# Minibinder interactions with a Dabb domain-containing protein

The target is a Dabb domain-containing protein from Ceratobasidium sp. AG-Ba, and the sequence used may represent one domain of it. Its site consists mainly of loops: one stretch runs from Lys9 to Asp13, and another, from Asp89 to Lys93, follows the strand residues Val87 and Pro88.

Target sequence: MIQHVVFWKIRPDLDKKEAEKAIKDALGAVPGPVKPMQFSPPQPHSHTHGWDFGFTAYFESPETLEKYVKSDAHQKVVKEVIDPRVVPDETGKKGDYLAYDLQVDDSLL

Starting minibinder, 73 residues: NMSLAEVQEQLANLKYYYDTLRTKLKNAEADDVAYRQELRRKMARAIVAMAEVREDIAAKKAGGGGHHHHNQQ

A model of the two together, with the target as the first chain:
């Protein structure tokens, strides 16, 4: 099983709560994860390094995660909802993010 | 290939990214020399990227045509 973990930086000129809700509602509606996605800002920590919103999600395999990532529904949410609300990367073509995918045991679910 | 609208959006995003770096540099500790130098290098690369995108916008206005790109999150 794969735990898919993604962090963003919400654009500082936006209403943070409104941006978080828009991302959560839109991305949370995309099919693929084996359980409902969990979204939150981080708990206070000196080493968050500016990452201020994100989620965890579970997939049965790397193959189901790849199918989810490449799906039209996912790509539409990224382009229309996420990218306009997060600080862009250095290319300017997409929102910046940190991704960290973990191999996990099914017994943790 | 990106559309004119997509390349114009890319320029707006690069300006936003640059302003984010400028704010970080303004707020950085004066004695954090390595971090400040890293921010300056990123800002210089962003200036070059914006110049390249401005040229692409000019070319598309002269010739027209667009495309889109793939993303993973």
């Amino acid at each position: 099983m794969i735990q898919h973990v993604v962090f963003w930086k919400i654009r500082p000129d936006l209403d943070k709560k409104e941006a978080e809700k828009a991302i959560k509602d839109a991305l949370g509606a995309v099919p693929g994860p084996v359980k409902p996605m969990q979204f939150s800002p981080p708990q206070p920590h000196s080493h968050t390094h500016g990452w201020d919103f994100g989620f965890t999600a579970y997939f049965e395999s790397p193959e189901t995660l790849e199918k989810y990532v490449k799906s039209d529904a996912h790509q539409k949410v990224v382009k229309e909802v996420i990218d306009p609300r997060v600080v862009p990367d250095e290319t300017g073509k997409k929102g910046d993010y940190l991704a960290y995918d973990l191999q996990v045991d099914d017994s943790l679910l | 290939n990106m559309s004119l609208a997509e390349v114009q959006e890319q320029l707006a995003n690069l300006k936003y990214y640059y302003d984010t770096l400028r704010t970080k540099l303004k707020n950085a500790e004066a004695d954090d020399v390595a971090y400040r130098q890293e921010l300056r290098r990123k800002m210089a690369r962003a200036i070059v990227a914006m110049a390249e995108v401005r040229e692409d916008i000019a070319a598309k206005k002269a010739g027209g045509g667009g495309h889109h790109h793939h993303n993973q999150q």

All structures here are computed, and each reported effect reflects a model's assessment of the predicted interface rather than a measurement. Each round mutates the parent sequence, meaning the best design so far, and is compared with it. Mutations always refer to the binder.

## Helix 1 and the target's loops

With Met2 to Lys, Leu14 to Gly and His70 to Ser introduced in round 1, predicted affinity falls sharply. In the parent, Met2 rests against target Lys93 and Leu14 covers target Thr91 and Gly92, while His70 makes no consistent contact. The variant cannot be placed reliably on the target. Glycine removes a packing surface and tends to loosen a helix, and Lys2 could repel target Lys93, so either may contribute.

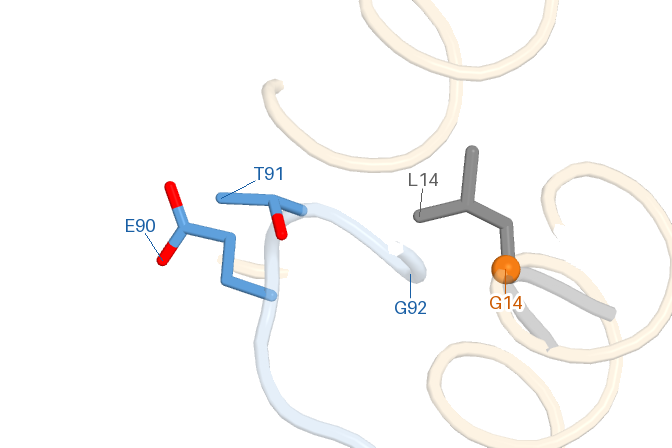
Leu14 to Gly beside target Glu90, Thr91 and Gly92, with the old side chain gray, the new one orange and target residues blue. Only one of the repeated predictions is pictured each time, with dashes for its possible hydrogen bonds; some don't hold up in repeat predictions, and the text doesn't count them.

In round 2, the verdict on Tyr16 to Trp and Tyr17 to His is greatly reduced predicted binding. Tyr16 of helix 1 lies against target Arg11, Pro12, Asp13 and Pro88 and hydrogen bonds to Asp13, while Tyr17 packs against target Asp89 and Glu90. Both replacements are aromatic, yet no dependable binding pose emerges, which suggests that a ring alone is not enough at one or both positions.

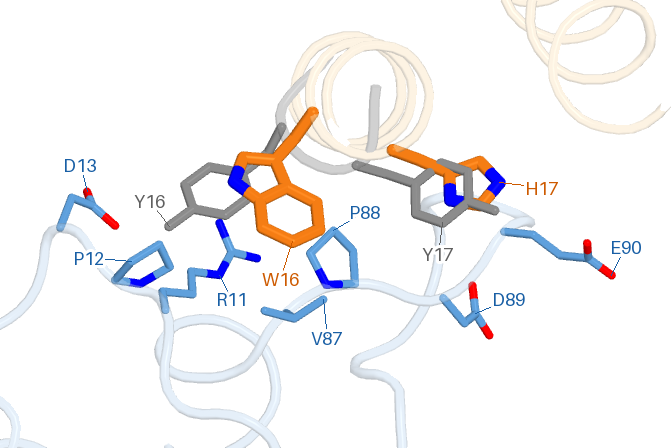
Tyr16 to Trp and Tyr17 to His, with target Arg11 to Asp13 and Val87 to Glu90.

Met2 to Tyr and Tyr16 to Asn, in round 3, strongly destabilize the modelled complex, leaving its arrangement uncertain. Asparagine can form hydrogen bonds but lacks the broad face that Tyr16 presents to target Pro12 and Pro88. The effect of replacing Met2, which contacts target Lys93, cannot be separated from this.

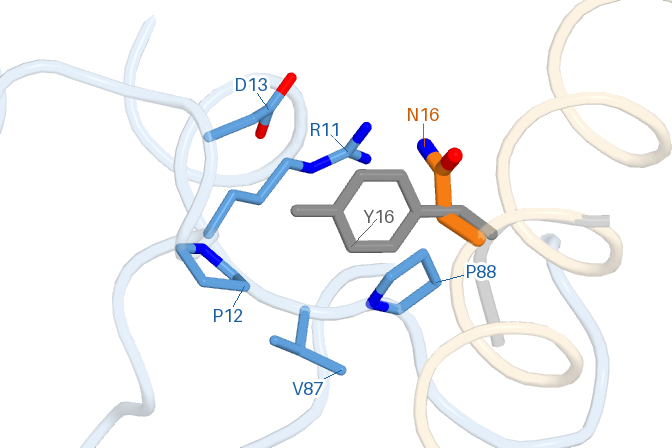
Tyr16 to Asn, superimposed on the parent's pose, with target Arg11, Pro12, Asp13, Val87 and Pro88.

The predicted effect of Gln10 to Lys and His69 to Glu in round 4 is that binding gets much weaker. Gln10 hydrogen bonds to the backbone of target Thr91 and lies along Gly92 and Lys93, whereas His69 has no regular partner. The variant has no trustworthy pose. A plausible cause is the exchange of a neutral amide for a positive charge beside target Lys93. The starting design remains the parent sequence.

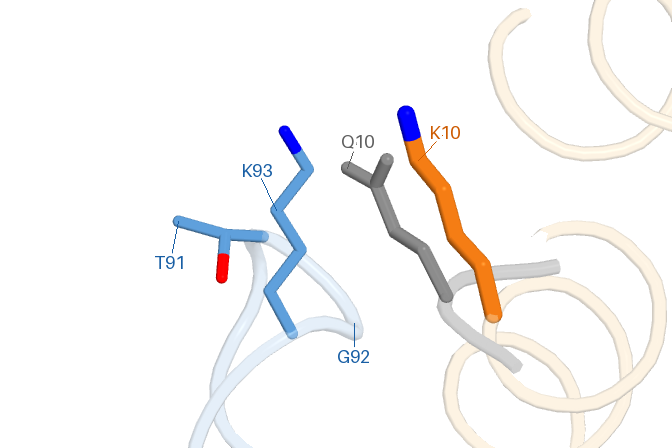
Gln10 to Lys beside target Thr91, Gly92 and Lys93.

## The acidic patch at Asp89, Glu90 and Asp96

In round 5, the predicted effect of Tyr17 to Arg, Lys24 to Gln and Ala34 to Val on binding is favorable. Arg17 keeps the tyrosine's packing against target Asp89 and Glu90 and adds a salt bridge to Asp96 and a hydrogen bond to the Pro88 backbone. A long, positive side chain is a natural match for this acidic patch. Gln24 replaces a like-charge approach to target Lys9 with a hydrogen bond and packing, while position 34, in helix 2, stays out of contact.

The binder also shifts. Its Glu6 loses a salt bridge to target Lys79, but Tyr16 gains a hydrogen bond to the backbone of target Asp13, Thr20 meets target Val87, and Asp32 hydrogen bonds to target His49. The individual contributions are unresolved, and all three mutations enter the parent sequence.

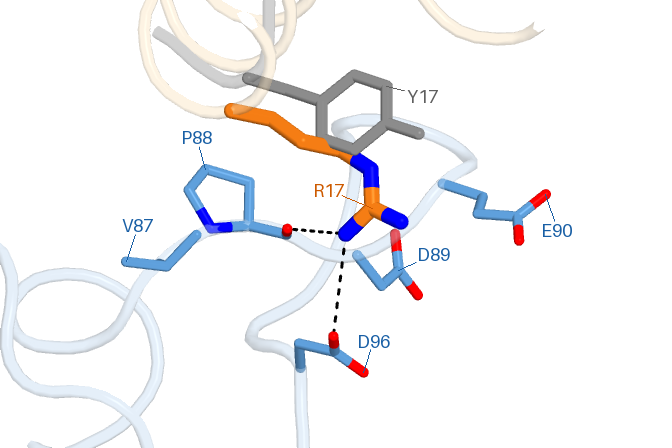
Tyr17 to Arg with target Val87, Pro88, Asp89, Glu90 and Asp96.

As a result of Tyr16 to Phe and Arg17 to Lys in round 6, much predicted affinity is lost. Phe16 still packs against target Arg11, Pro12 and Asp13 but no longer hydrogen bonds to Asp13. Lys17 retains the Asp96 salt bridge and the Pro88 backbone bond, although its packing moves from target Glu90 to Pro88. The missing hydroxyl or arginine's broader charged group may matter, but these modest contact changes do not fully explain so large a loss.

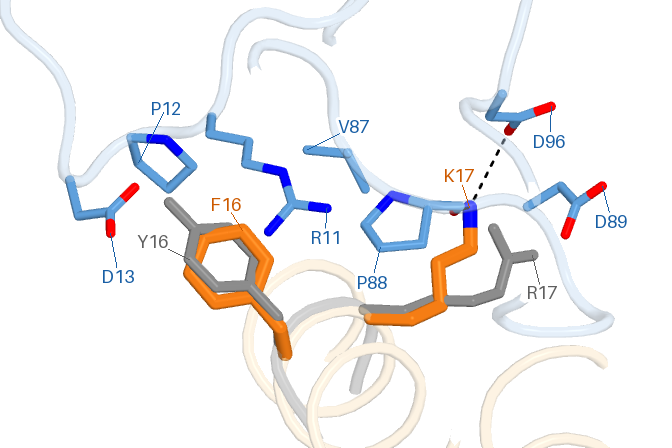
Tyr16 to Phe and Arg17 to Lys, with target Arg11 to Asp13, Val87 to Asp89, and Asp96.

With Arg17 to Gln, Tyr35 to Pro and Arg45 to Glu introduced in round 7, computed affinity drops steeply, and no reliable pose remains. Gln17 cannot form the salt bridge to target Asp96. In helix 2, Tyr35 normally packs against target His49 and hydrogen bonds to its backbone, and proline could both remove these contacts and distort the helix. Glu45 puts a negative charge where arginine pairs with target Glu90. Any of these could contribute.

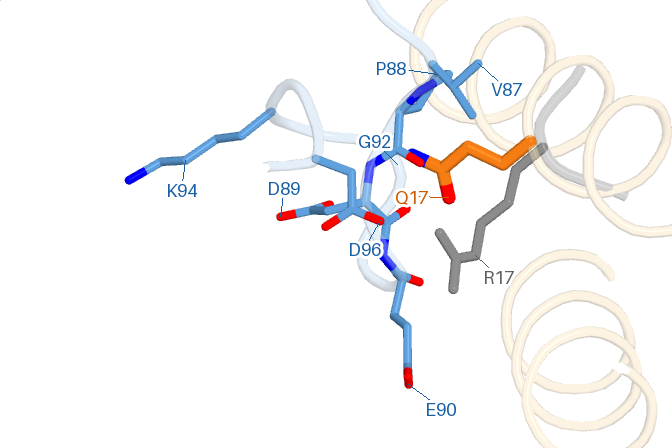
Arg17 to Gln, superimposed on the parent's pose, with target Val87 to Glu90, Gly92, Lys94 and Asp96.

The verdict on Arg45 to Tyr and Ala49 to Val in round 8 is essentially unchanged predicted binding. Tyr45 packs against target Glu90 in place of the salt bridge, and binder residue 49 only grazes Glu90 as either alanine or valine. This salt bridge therefore appears replaceable, at least in this pairing. Neither mutation is kept.

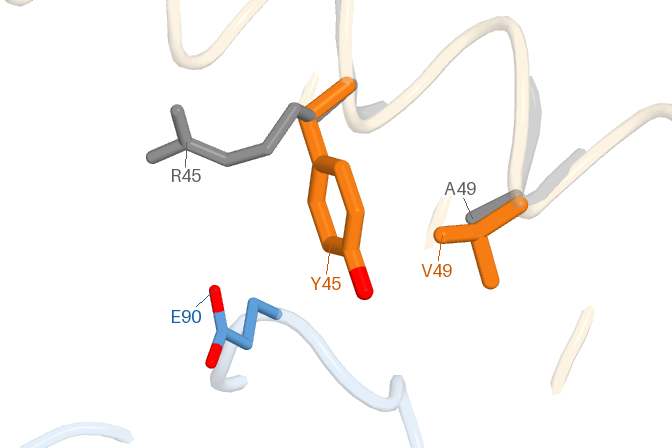
Arg45 to Tyr and Ala49 to Val beside target Glu90.

## The surface around Pro88 and Gly92

Lys15 to Met and Tyr16 to Ile, in round 9, stabilize the modelled complex. Position 15 has no persistent target contact before or after. Ile16 packs against target Pro88, a suitable nonpolar partner, but gives up the tyrosine's contacts with Arg11, Pro12 and Asp13. The contacts do not readily explain the gain, though they show that hydrogen bonding to Asp13 is not always required. Both mutations are carried forward.

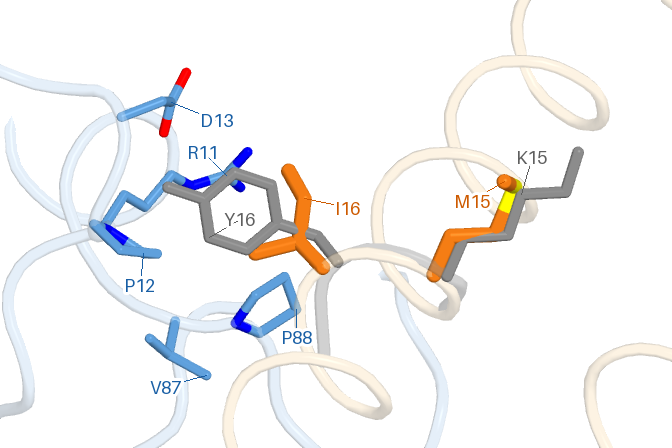
Tyr16 to Ile and Lys15 to Met, with target Arg11, Pro12, Asp13, Val87 and Pro88.

The effect of Asn13 to Leu and Leu14 to Phe in round 10 is that binding is predicted to get far weaker, with no well-defined pose. Asn13 hydrogen bonds to target Arg11 and the Gly92 backbone while packing against Pro88 and Gly92. Leucine cannot make those bonds, and Phe14 may fit poorly where leucine lies against target Thr91 and Gly92.

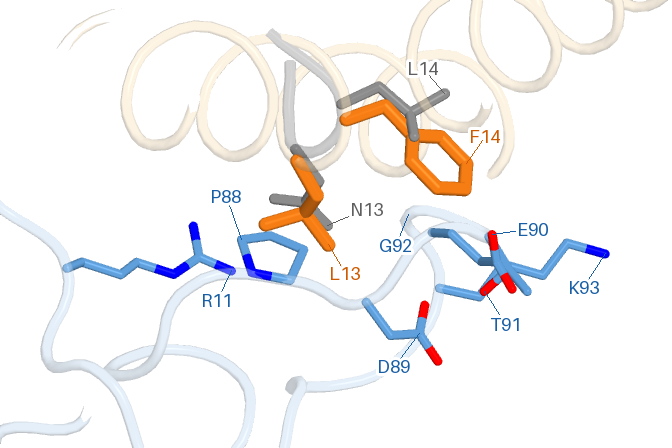
Asn13 to Leu and Leu14 to Phe, superimposed on the parent's pose, with target Arg11 and Pro88 to Lys93.

In round 11, the predicted effect of Met2 to Glu and Asn13 to Trp on binding is about neutral. Glu2 turns the contact with target Lys93 into a salt bridge. Trp13 loses the asparagine's hydrogen bonds but spreads across target Arg11, Asp83, Pro84, Pro88 and Gly92 to Lys94. Binder Ile16 also gains packing against target Arg11, and Arg17 against target Pro88. The added surface and charge pair may offset the lost bonds. The parent sequence is retained.

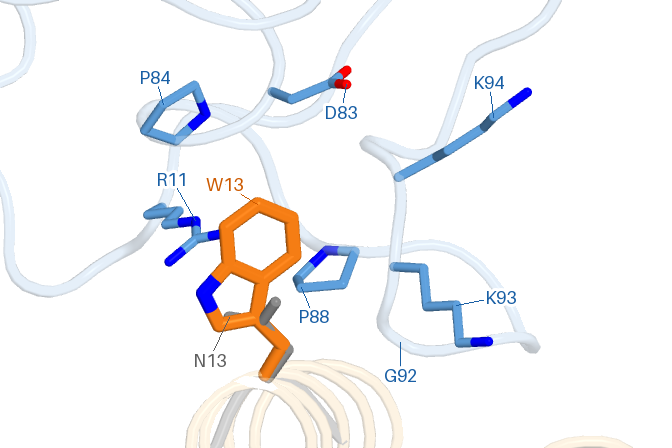
Asn13 to Trp with target Arg11, Asp83, Pro84, Pro88, Gly92, Lys93 and Lys94.

As a result of Ile16 to Val and Gln24 to Thr in round 12, a large share of predicted affinity is lost. The binder changes position, and both the packing of residue 16 against target Pro88 and the hydrogen bond from residue 24 to target Lys9 disappear. Both replacements are shorter, so insufficient reach is a possible explanation.

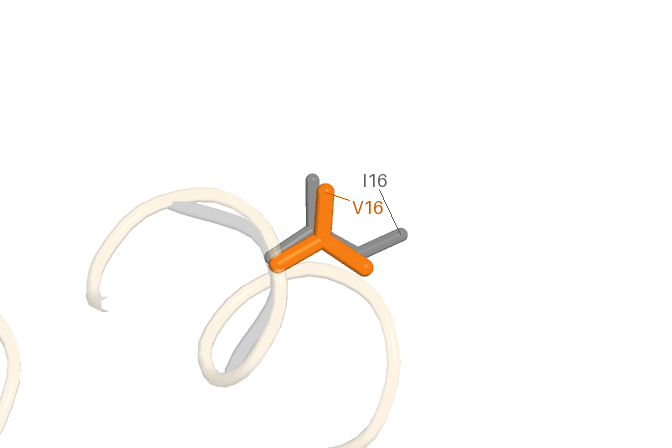
Ile16 to Val, with the parent binder superimposed on the variant's pose and no target residue drawn.

With Ile16 to Val and Tyr35 to Ser introduced in round 13, predicted affinity falls. Here Val16 still reaches target Pro88, so valine does not necessarily break that contact. Ser35 makes only marginal contact with target His49, losing the tyrosine's packing and backbone hydrogen bond, and binder Asp32 also loses its bond to His49. This points toward the His49 contacts, although a cost from valine is not excluded.

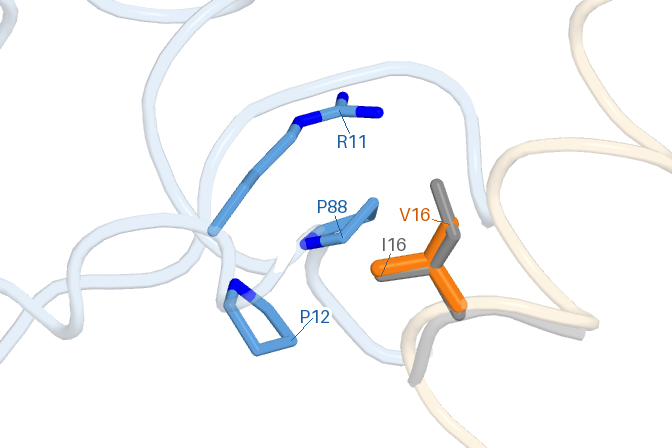
Ile16 to Val with target Arg11, Pro12 and Pro88.

The verdict on Asn13 to Ile and Leu14 to Gln in round 14 is severely reduced predicted binding, and the binder's placement becomes uncertain. Ile13 offers neither asparagine's hydrogen bonds to target Arg11 and Gly92 nor tryptophan's broad surface. Gln14 also puts a polar group where leucine packs against target Thr91 and Gly92, so the cause may lie at either position.

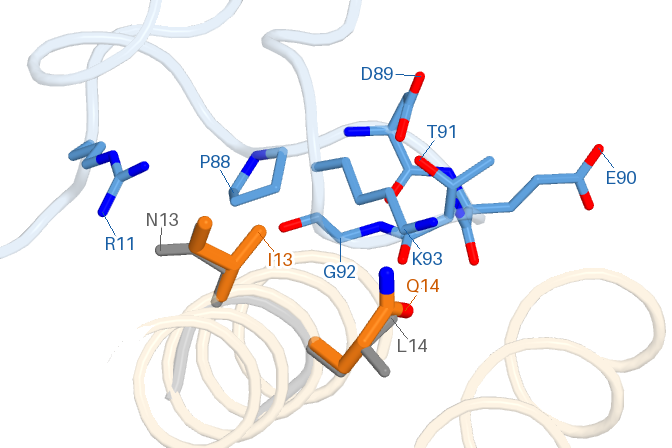
Asn13 to Ile and Leu14 to Gln, superimposed on the parent's pose, with target Arg11 and Pro88 to Lys93.

## Contacts from Asp89 to Asp96 and at His49

Arg17 to Glu and Arg45 to Gln, in round 15, greatly destabilize the computed complex, which has no credible pose. The salt bridges to target Asp96 and Glu90 can no longer form, and Glu17 brings a negative charge to an acidic patch. Since round 8 tolerates the loss of Arg45, repulsion at position 17 is the more likely cause.

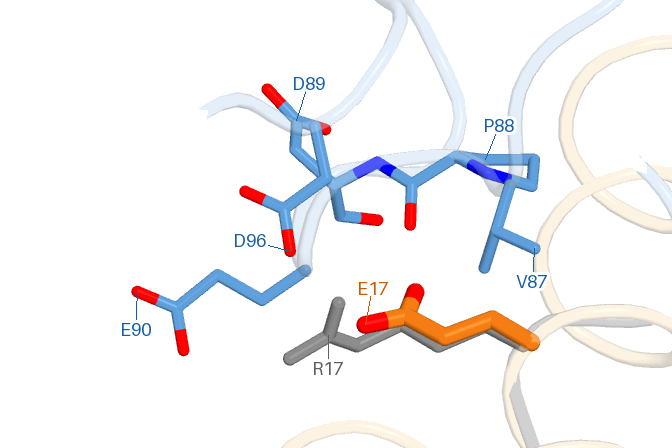
Arg17 to Glu, superimposed on the parent's pose, with target Val87 to Glu90 and Asp96.

The expected effect of Gln10 to Thr and Arg17 to Ser in round 16 is that binding weakens substantially. The binder moves, neither new residue holds a contact, and Met2 leaves target Lys93. The shorter side chains probably cannot span the distances that Gln10 covers to the target's Thr91 backbone and Arg17 to its Asp96.

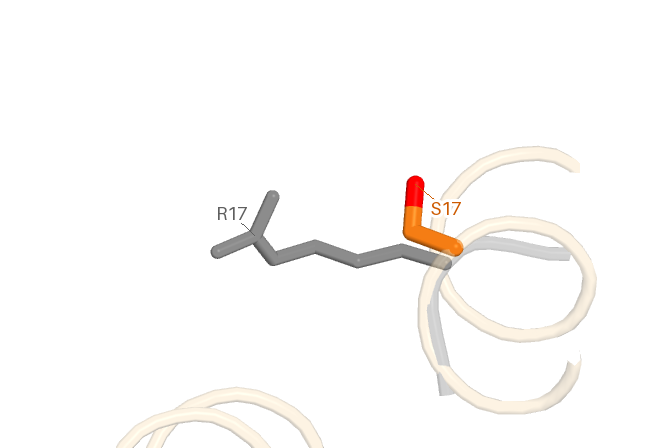
Arg17 to Ser, with the parent binder superimposed on the variant's pose and no target residue drawn.

In round 17, the predicted effect of Leu14 to Gly and Tyr35 to Phe on binding is strongly detrimental. In the altered pose, position 14 no longer contacts target Thr91 and Gly92, nor position 35 target His49. Gly14 accompanies a large loss in round 1 as well, but removing the Tyr35 hydroxyl may also contribute here.

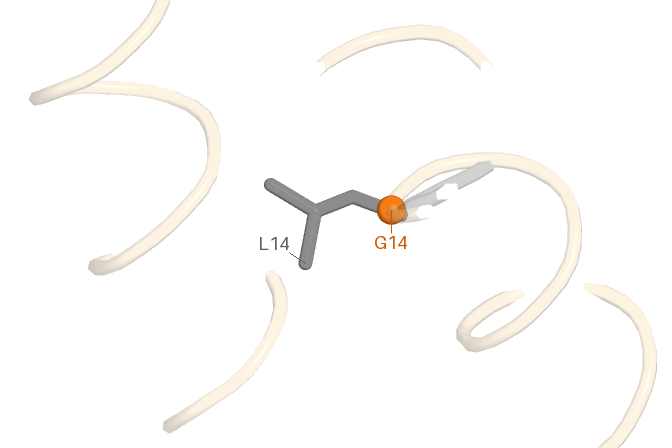
Leu14 to Gly, with the parent binder superimposed on the variant's pose and no target residue drawn.

As a result of Arg17 to Asn and Asp32 to Glu in round 18, predicted affinity is lost by a wide margin, and the pose is unresolved. Asn17 lacks the length and charge that arginine presents to target Asp96. Glu32 keeps its charge, but its extra length could disturb the hydrogen bond from this binder loop to target His49. The round 9 design remains the parent sequence.

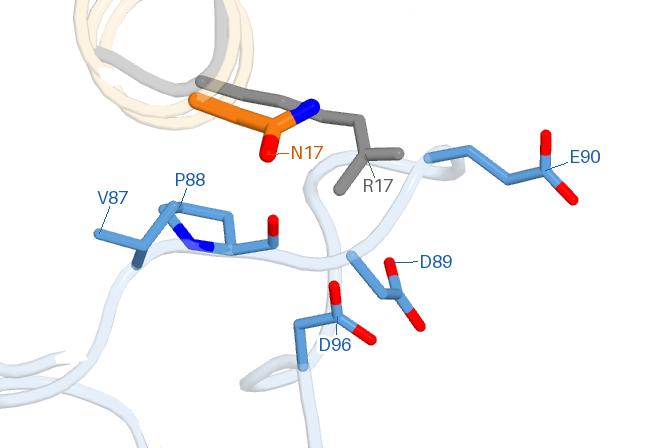
Arg17 to Asn, superimposed on the parent's pose, with target Val87 to Glu90 and Asp96.

## The loop from Lys9 to Asp13

With Ile16 to Tyr and Thr20 to Tyr introduced in round 19, predicted affinity rises. Tyr16 keeps the contact with target Pro88 and recovers packing against Arg11, Pro12 and Asp13, along with a hydrogen bond to Asp13. One helical turn away, Tyr20 extends the threonine's contact with target Val87 to Lys9 and Pro12. The rings plausibly cover these nonpolar surfaces together, outweighing the loss of Gln24's hydrogen bond to target Lys9 and a new like-charge approach between binder Lys42 and that residue. Both mutations are kept.

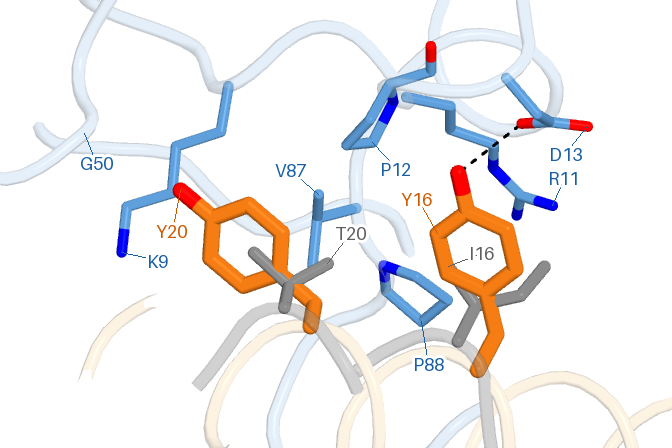
Ile16 to Tyr and Thr20 to Tyr, with target Lys9, Arg11, Pro12, Asp13, Gly50, Val87 and Pro88.

## The complex as a whole

The round 19 design is the best overall, with a confidently modelled interface and far stronger predicted binding than the start. It carries Lys15 to Met, Tyr17 to Arg, Thr20 to Tyr, Lys24 to Gln and Ala34 to Val, with position 16 back to tyrosine.

Final sequence: NMSLAEVQEQLANLMYRYDYLRTQLKNAEADDVVYRQELRRKMARAIVAMAEVREDIAAKKAGGGGHHHHNQQ

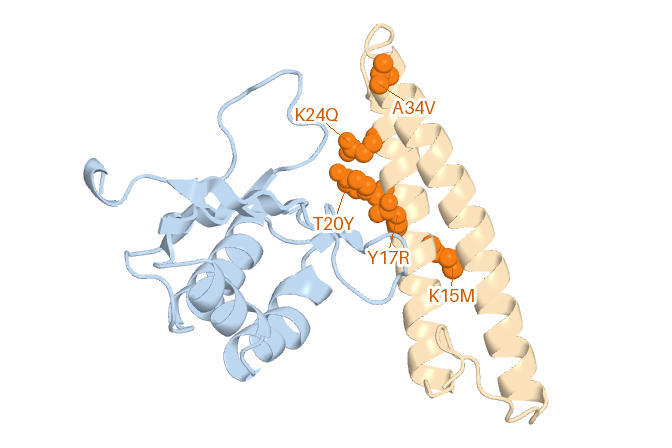
The whole final complex, with the target pale blue, the binder pale orange and side chains that differ from the start as orange spheres.

## What the predictions favor

The predictions favor an interface carried mainly by helix 1, although the combined mutations make each individual preference an inference. Position 17 favors arginine, which reaches both Asp96 and the Pro88 backbone of the target. Tyrosines at 16 and 20 cover the target surface around Pro12, Val87 and Pro88, with isoleucine a workable alternative at 16. Along the target's Thr91 and Gly92, the favored residues are the hydrogen-bonding amides Gln10 and Asn13 and the nonpolar Leu14. Tryptophan is tolerated at 13 alongside Glu2. Beyond helix 1, Asp32 and Tyr35 supply hydrogen bonds to target His49, while position 45 accepts arginine or, alongside Val49, tyrosine.

The predictions argue against acidic or short side chains at 17, glycine at 14, leucine or isoleucine at 13, and removal of Tyr35. Positive charge near target Lys9 or Lys93 deserves caution, though the best design tolerates Lys42. Even conservative exchanges, such as tyrosine to phenylalanine together with arginine to lysine, can carry a large predicted cost at this site.